Editing a minibinder against an AraC/XylS-type helix-turn-helix protein

The surface this binder covers is mostly helical, with aromatic and small nonpolar side chains set among charged ones. It belongs to an HTH araC/xylS-type domain-containing protein from Phyllobacterium, and the binder is a 74-residue miniprotein with two helices. All structures and outcomes described here are computed, not measured.

Target sequence: MPDDHRRDCRSLPDANPFIIDKEENTPPPNRSRRGPTRAAERQMCLAEQYIRENIYNPITIADITAKTGINIRALQRLYRKYHNATPIQVLANYRIAAARAMILDGQVTSVRHLAAKLHFSNPGRFSKLYRTTYSCTPSEHIRAISRSGQ

Starting binder: MRRRRKRILKRLYRLRHEFIVVLGFLMYIIHKLEKRGGSKEDRRLRKRVKKIAEKIKKANFRVFKLIMRVREAQ

This is the structural model for those sequences.
């Protein structure tokens, strides 16, 4: 089979890091009859806006939280309840999406450099999250793009 | 809770992830254009891409609200 027939990471897997599949057998959260308050919506919106604005910057949970006016534990609780993820997980997902875009644009030759640019602490963890998200490693995808002439 | 609601929730959370994928790509394009400083053309293109990104952010927020309604109906 020619290498060009290798399916790259264009296909999105059913696995979604925002969905906790292992908890399908647990009862759904028995929580408030109302959705979030306007304040909680604003707090989560401010956090996600800051996340999107800082994909390429080395930000911490403290930085994200400071934009919201509430403490770290409260913000993480809101995110788990209404995003099914932590703020740091949401940041990581934006960065993984950016990583794929950079690879598709042909601007990447090194997994280590890509992970560093997006402030992942090590390339192994970056590659694992990438594979969980896209069903292939960043190395495989970079290689596929290079062979196609990009 | 019925299996139908669980399936709908799973698909809605997947849809939010799809929006993050699109937004990640748009943010990358904006980042590239900002990094170069660039021509008047680049500034105009960046503004147009930002407008598209705003529409996607709004759609993603509406899906978030729908998720909350589905969870509350349980």
């Amino acid at each position: 089979m020619p290498d060009d027939h290798r399916r790259d990471c264009r296909s999105l897997p059913d696995a979604n890091p925002f969905i906790i599949d292992k908890e399908e057998n647990t009862p759904p959260p028995n929580r408030s009859r109302r959705g979030p308050t306007r304040a909680a919506e604003r707090q989560m919106c401010l956090a996600e806006q800051y996340i999107r604005e800082n994909i390429y910057n080395p930000i911490t949970i403290a930085d994200i939280t400071a934009k919201t006016g509430i403490n770290i534990r409260a913000l993480q609780r809101l995110y788990r309840k209404y995003h099914n993820a932590t703020p740091i997980q949401v940041l990581a997902n934006y960065r993984i999406a950016a990583a794929r875009a950079m690879i598709l644009d042909g601007q990447v030759t090194s997994v280590r450099h890509l992970a560093a640019k997006l402030h992942f602490s090590n390339p192994g963890r970056f590659s694992k999250l990438y594979r969980t998200t896209y069903s292939c490693t960043p190395s495989e995808h970079i290689r596929a793009i290079s062979r196609s002439g990009q | 809770m019925r299996r139908r609601r669980k399936r709908i929730l799973k698909r809605l959370y997947r849809l939010r992830h799809e929006f993050i994928v699109v937004l990640g790509f748009l943010m990358y394009i904006i980042h590239k254009l900002e990094k170069r400083g660039g021509s008047k053309e680049d500034r105009r293109l960046r503004k147009r891409v930002k407008k598209i990104a705003e529409k996607i952010k709004k759609a993603n927020f509406r899906v978030f609200k729908l998720i909350m309604r589905v969870r509350e109906a349980q």

At the start, binder helix 1 runs from the target's H83 past Y94 to D105, while helix 2 lies along the target's R52, M44, Y82 and P36. Each candidate is made from the best design so far, the incumbent, and compared with it. Edits always refer to the binder.

1. I20T, in helix 1, leaves predicted affinity about the same. Threonine, branched like isoleucine but smaller and more polar, still lies against the target's N93 and Y94. The binder shifts, losing the salt bridge from its R16 to target E48 and gaining one from its K65 to target E41. Position 20 seems to tolerate some polarity, but the edit is not kept.

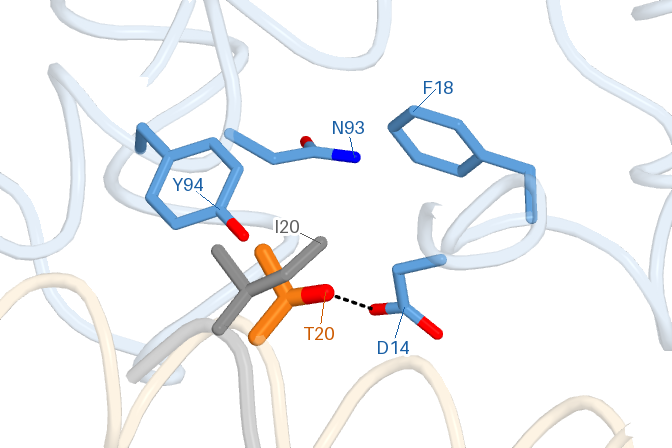
I20T near target N93 and Y94, with the old side chain gray, the new one orange and target residues blue. Each close-up shows one of several predicted models, with close polar atoms joined by dashes; the text counts only contacts that most of the models share.

2. M27D and H31E together are predicted to impair binding severely, and the binder has no reliable placement. In the incumbent, these helix 1 residues rest against the target's I55 and Y56, respectively. Carboxylates are costly to strip of water and may suit those neighbors poorly, though neither edit can be blamed alone.

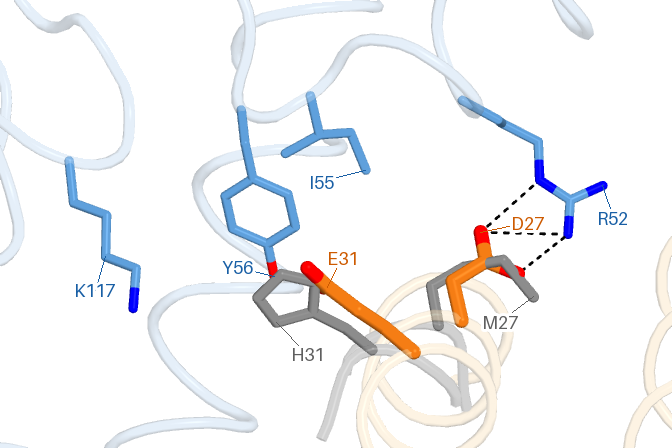
M27D and H31E with target R52, I55 and Y56.

3. L23F in helix 1 and E72R in helix 2 give a far poorer predicted binder, whose position is uncertain. Binder L23 had leaned on target Y94, and binder E72 had hydrogen bonded to the backbone of target G35. Crowding by the ring or the reversed charge could be responsible.

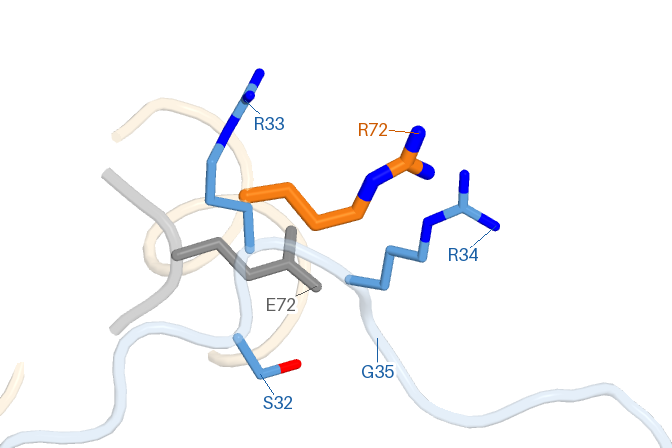
E72R beside target R33, R34 and G35.

4. For Y28E, in helix 1, the predicted effect is strongly negative, and no dependable complex emerges. The tyrosine covers the target's A101, M102 and D105 and hydrogen bonds to D105. Glutamate gives up the ring and would bring a negative charge near that aspartate.

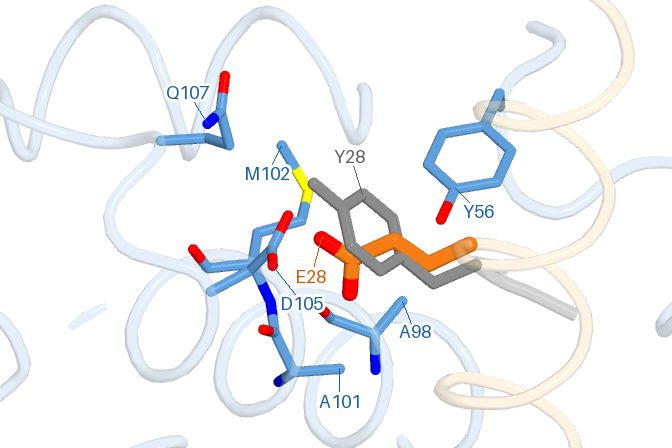
Y28E laid onto the earlier design's pose, near target A101, M102 and D105.

5. With Y28L, predicted affinity decreases sharply and the pose is again uncertain. Leucine is a reasonable partner for target A101 and M102, but it is shorter than tyrosine and cannot hydrogen bond to target D105. Charge repulsion therefore cannot be the whole explanation at this position.

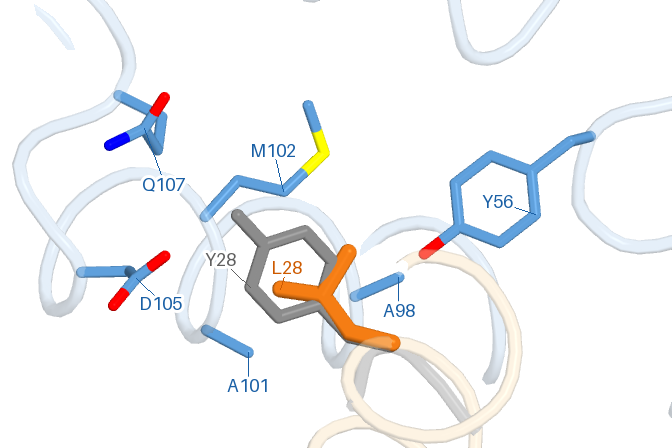
Y28L laid onto the earlier design's pose, near target A101, M102 and D105.

6. The candidate with I20Y and Q74R is a much poorer predicted binder, without a trustworthy pose. Binder Q74, the last residue, has no lasting contact with the target, whereas I20 sits against target N93 and Y94. An oversized ring at position 20 is the likelier cause, although the pairing leaves this unproven.

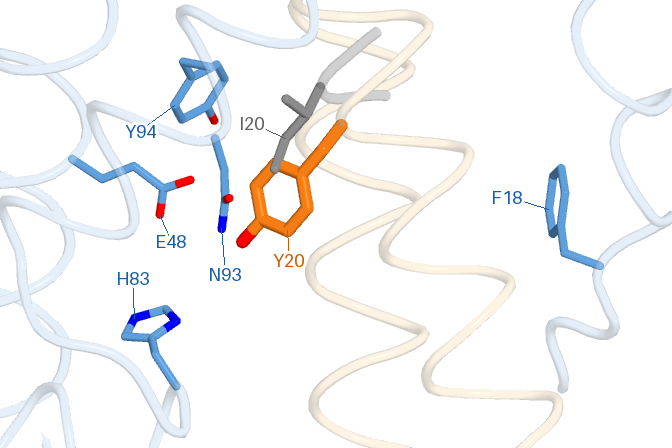
I20Y among target E48, H83, N93 and Y94.

7. Y28M is predicted to impair binding greatly, leaving the binder's placement unresolved. Methionine is long and flexible, yet offers neither a flat face for target A101 and M102 nor a hydroxyl for target D105. Taken with glutamate and leucine, it suggests that the site needs tyrosine's ring, its hydrogen bond or both.

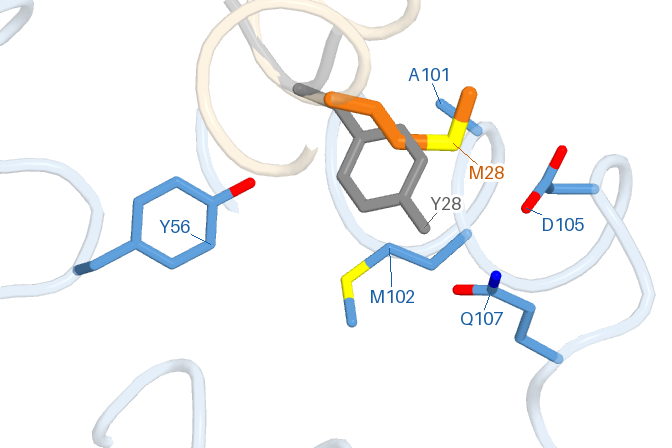
Y28M with target A101, M102 and D105.

8. When R16F in helix 1 is combined with K57T in helix 2, predicted affinity decreases. Phenylalanine touches target H83 but loses the arginine's hydrogen bond to it and the salt bridge to target E48. Threonine replaces a like-charge encounter with target R52 by a hydrogen bond, and the pose shifts. The losses at position 16 may outweigh that relief, but the effects are not separated.

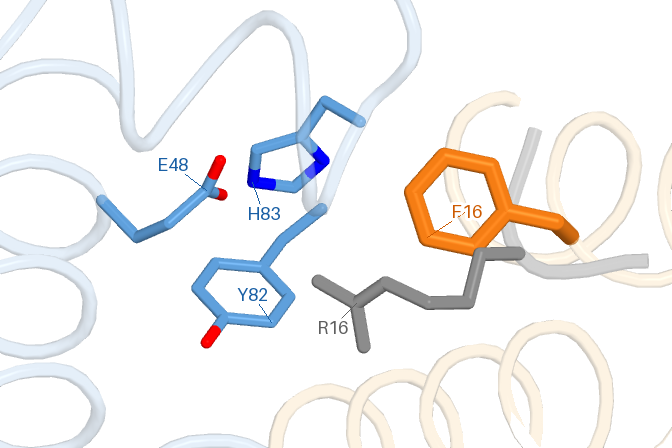
R16F with target E48, Y82 and H83.

9. H17F, in helix 1, is predicted to improve binding. Histidine only grazes target T133, while phenylalanine settles against both T133 and N93, probably burying more nonpolar surface. Elsewhere, binder E72 gains a salt bridge to target K81 and a hydrogen bond to target Y82, which binder F64 no longer contacts. This candidate becomes the incumbent.

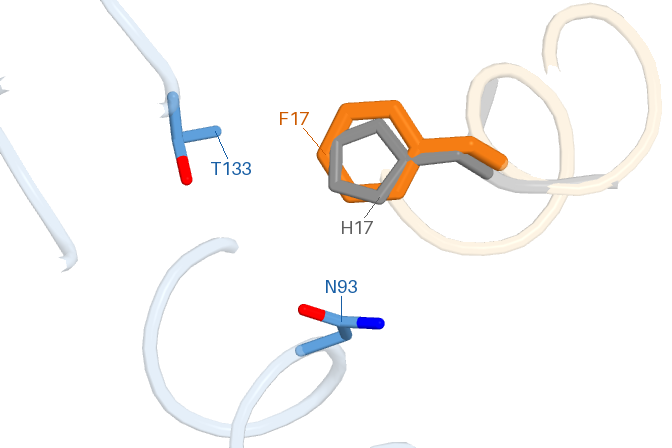
H17F with target N93 and T133, the old binder laid onto the new pose.

10. F17Y with I20L has a large negative predicted effect, and the complex cannot be modelled reliably. In the incumbent, both positions meet target N93, with F17 also reaching target T133 and I20 target Y94. The added hydroxyl or leucine's different branching may disturb a close fit, but the old contacts do not reveal which.

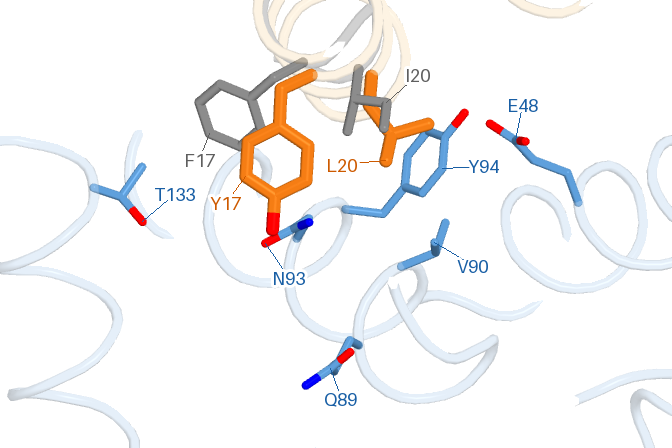
F17Y and I20L laid onto the earlier design's pose, near target N93, Y94 and T133.

11. Predicted affinity increases with F64M, in helix 2. Methionine keeps the ring's partners, target M44 and H83, and binder F17 gains a contact with target N16. A flexible chain may fit here more easily, though such similar contacts do not clearly explain the gain. The edit joins H17F in the incumbent.

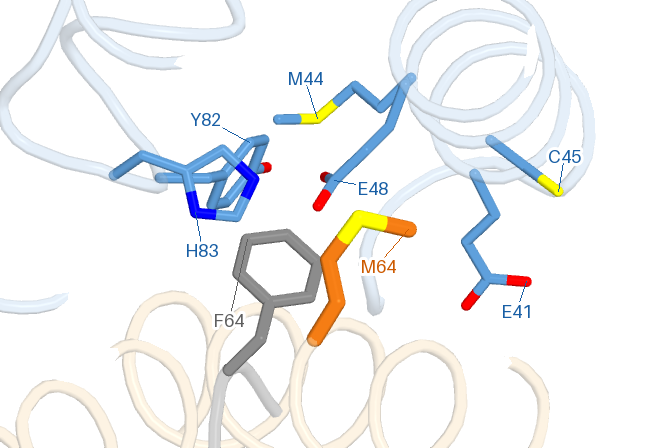
F64M among target M44, Y82 and H83.

12. Y28F and I67Y yield a far poorer predicted binder with no settled pose. Phenylalanine retains the ring but lacks the hydroxyl that bonds to target D105. In helix 2, tyrosine adds bulk where isoleucine just brushed target Y82. The result is consistent with a need for the hydrogen bond, but I67Y could also account for it.

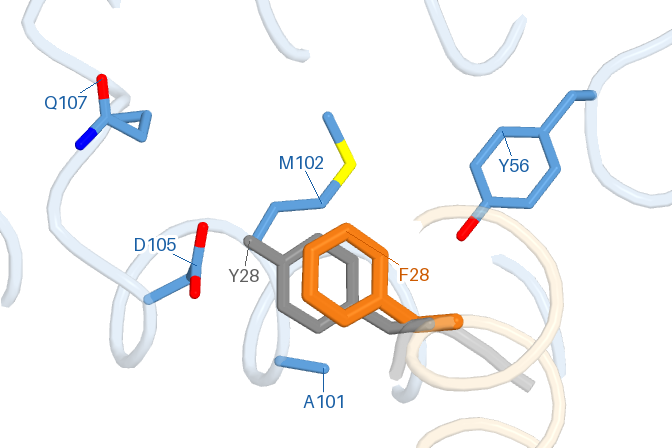
Y28F with target A101, M102 and D105.

13. The predicted effect of R69F, in helix 2, is neutral. Arginine only skims target P36, and phenylalanine finds no steady partner, so the position appears peripheral. The incumbent stands.

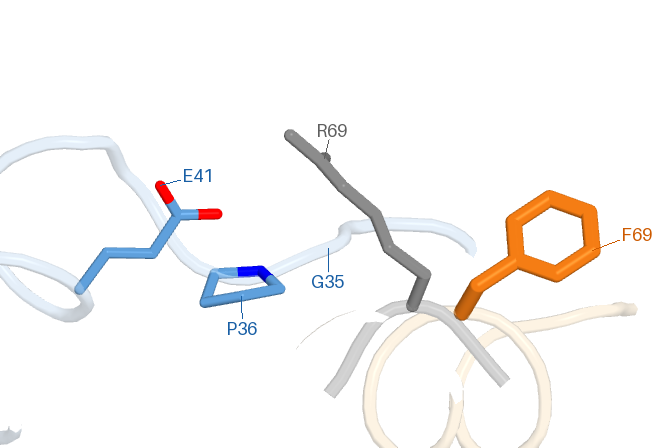
R69F near target G35, P36 and E41.

14. E72L makes little difference to predicted binding and is not kept. Glutamate lies against target G35, P36 and Y82, with a salt bridge to target K81 and a hydrogen bond to Y82, whereas leucine makes only a glancing contact with K81. These polar bonds seem to add little, perhaps because water competes for them near the end of the helix.

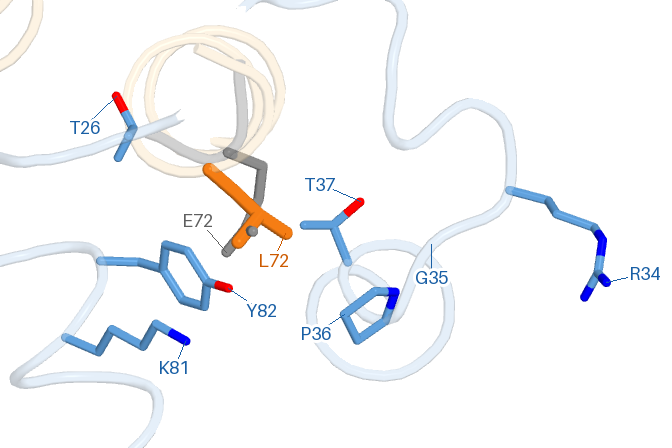
E72L with target G35, P36, K81 and Y82.

15. K57E makes a better predicted binder. Lysine holds a positive charge close to target R52, and glutamate turns that likely repulsion into a salt bridge. As the pose shifts, binder Y13 and R16 gain hydrogen bonds to the backbone of target K81 and Y82, respectively, while binder F17 leaves the target's P13, N16 and P17. The edit is carried forward.

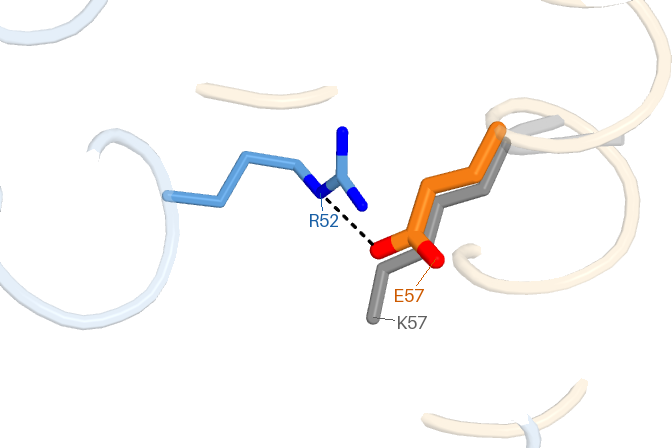
K57E facing target R52, the old binder laid onto the new pose.

16. For V21L and M27F, both in helix 1, the predicted effect is positive. Valine hardly reaches target A97 and Y134, while the longer leucine rests on target A97 and T133. Phenylalanine keeps methionine's contact with target I55 and extends to target R52 and Y94, although binder F61 loses touch with target C45. Fuller packing at either site could explain the gain, and both edits enter the incumbent.

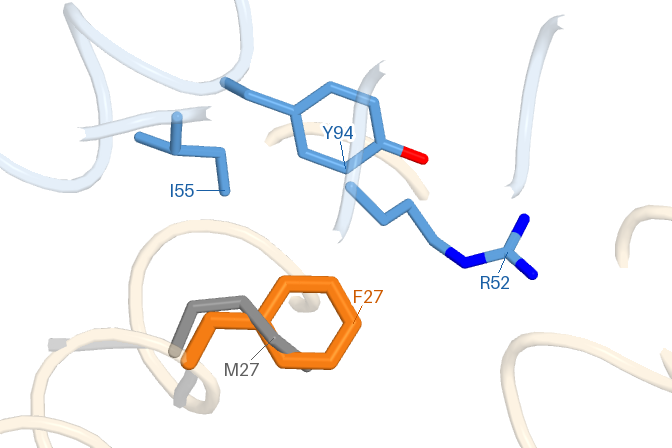
M27F with target R52, I55 and Y94.

17. H31R leaves predicted affinity essentially unchanged. Arginine lies against target Y56 as histidine does, the pose shifts, and binder F61 regains target C45. Either side chain can present a flat group to an aromatic ring, which may explain the tie. The incumbent keeps its histidine.

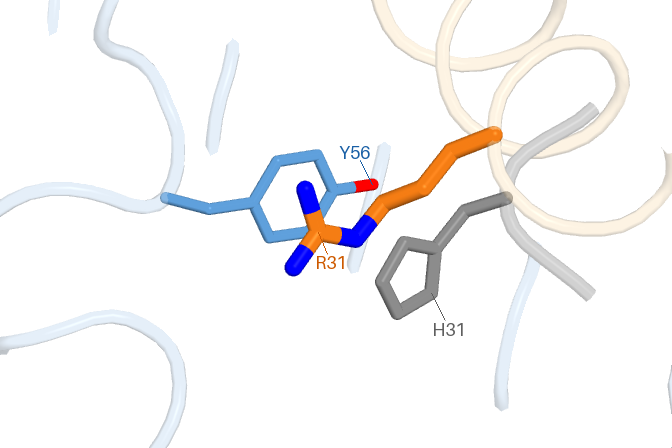
H31R beside target Y56.

The best design overall is candidate 16, which carries H17F, V21L, M27F, K57E and F64M. It is a far better predicted binder than the starting design, and its interface is modelled with confidence.

Final binder: MRRRRKRILKRLYRLRFEFILVLGFLFYIIHKLEKRGGSKEDRRLRKRVKKIAEKIEKANFRVMKLIMRVREAQ

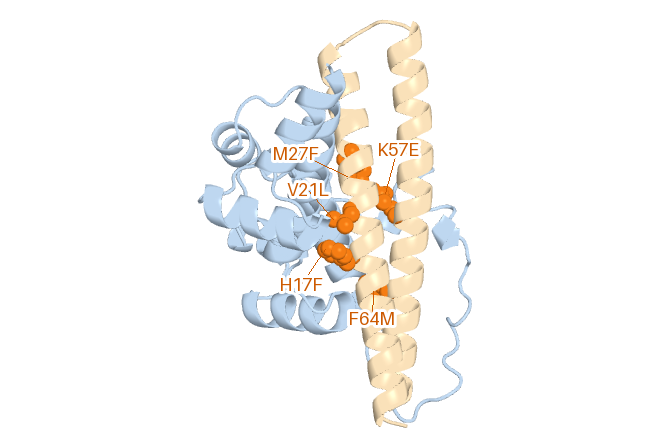
The whole final complex, with the target pale blue, the binder pale orange and side chains that differ from the start shown as orange spheres.

Against this target, the predictions favor tyrosine at binder position 28, covering target A101 and M102 and hydrogen bonding to D105, which also pairs with binder K32. Along helix 1 they favor phenylalanine at 17 against target N93, a compact branched residue at 20 against target N93 and Y94, and, as a pair, leucine at 21 by target A97 and T133 with phenylalanine at 27 by target R52, I55 and Y94. Binder Y13 and R16 supply hydrogen bonds around target K81 to H83. On helix 2, the preferences are an acid at 57 opposite target R52 and methionine at 64 beside target M44.

Position 31 accepts histidine or arginine, and the edits to phenylalanine at 69 and leucine at 72 make little predicted difference. The clearest thing to avoid is replacing binder Y28. Acids at 27 and 31, phenylalanine at 16 or 23, tyrosine at 17, 20 or 67, leucine at 20 and arginine at 72 also call for caution, though each appears only alongside another edit.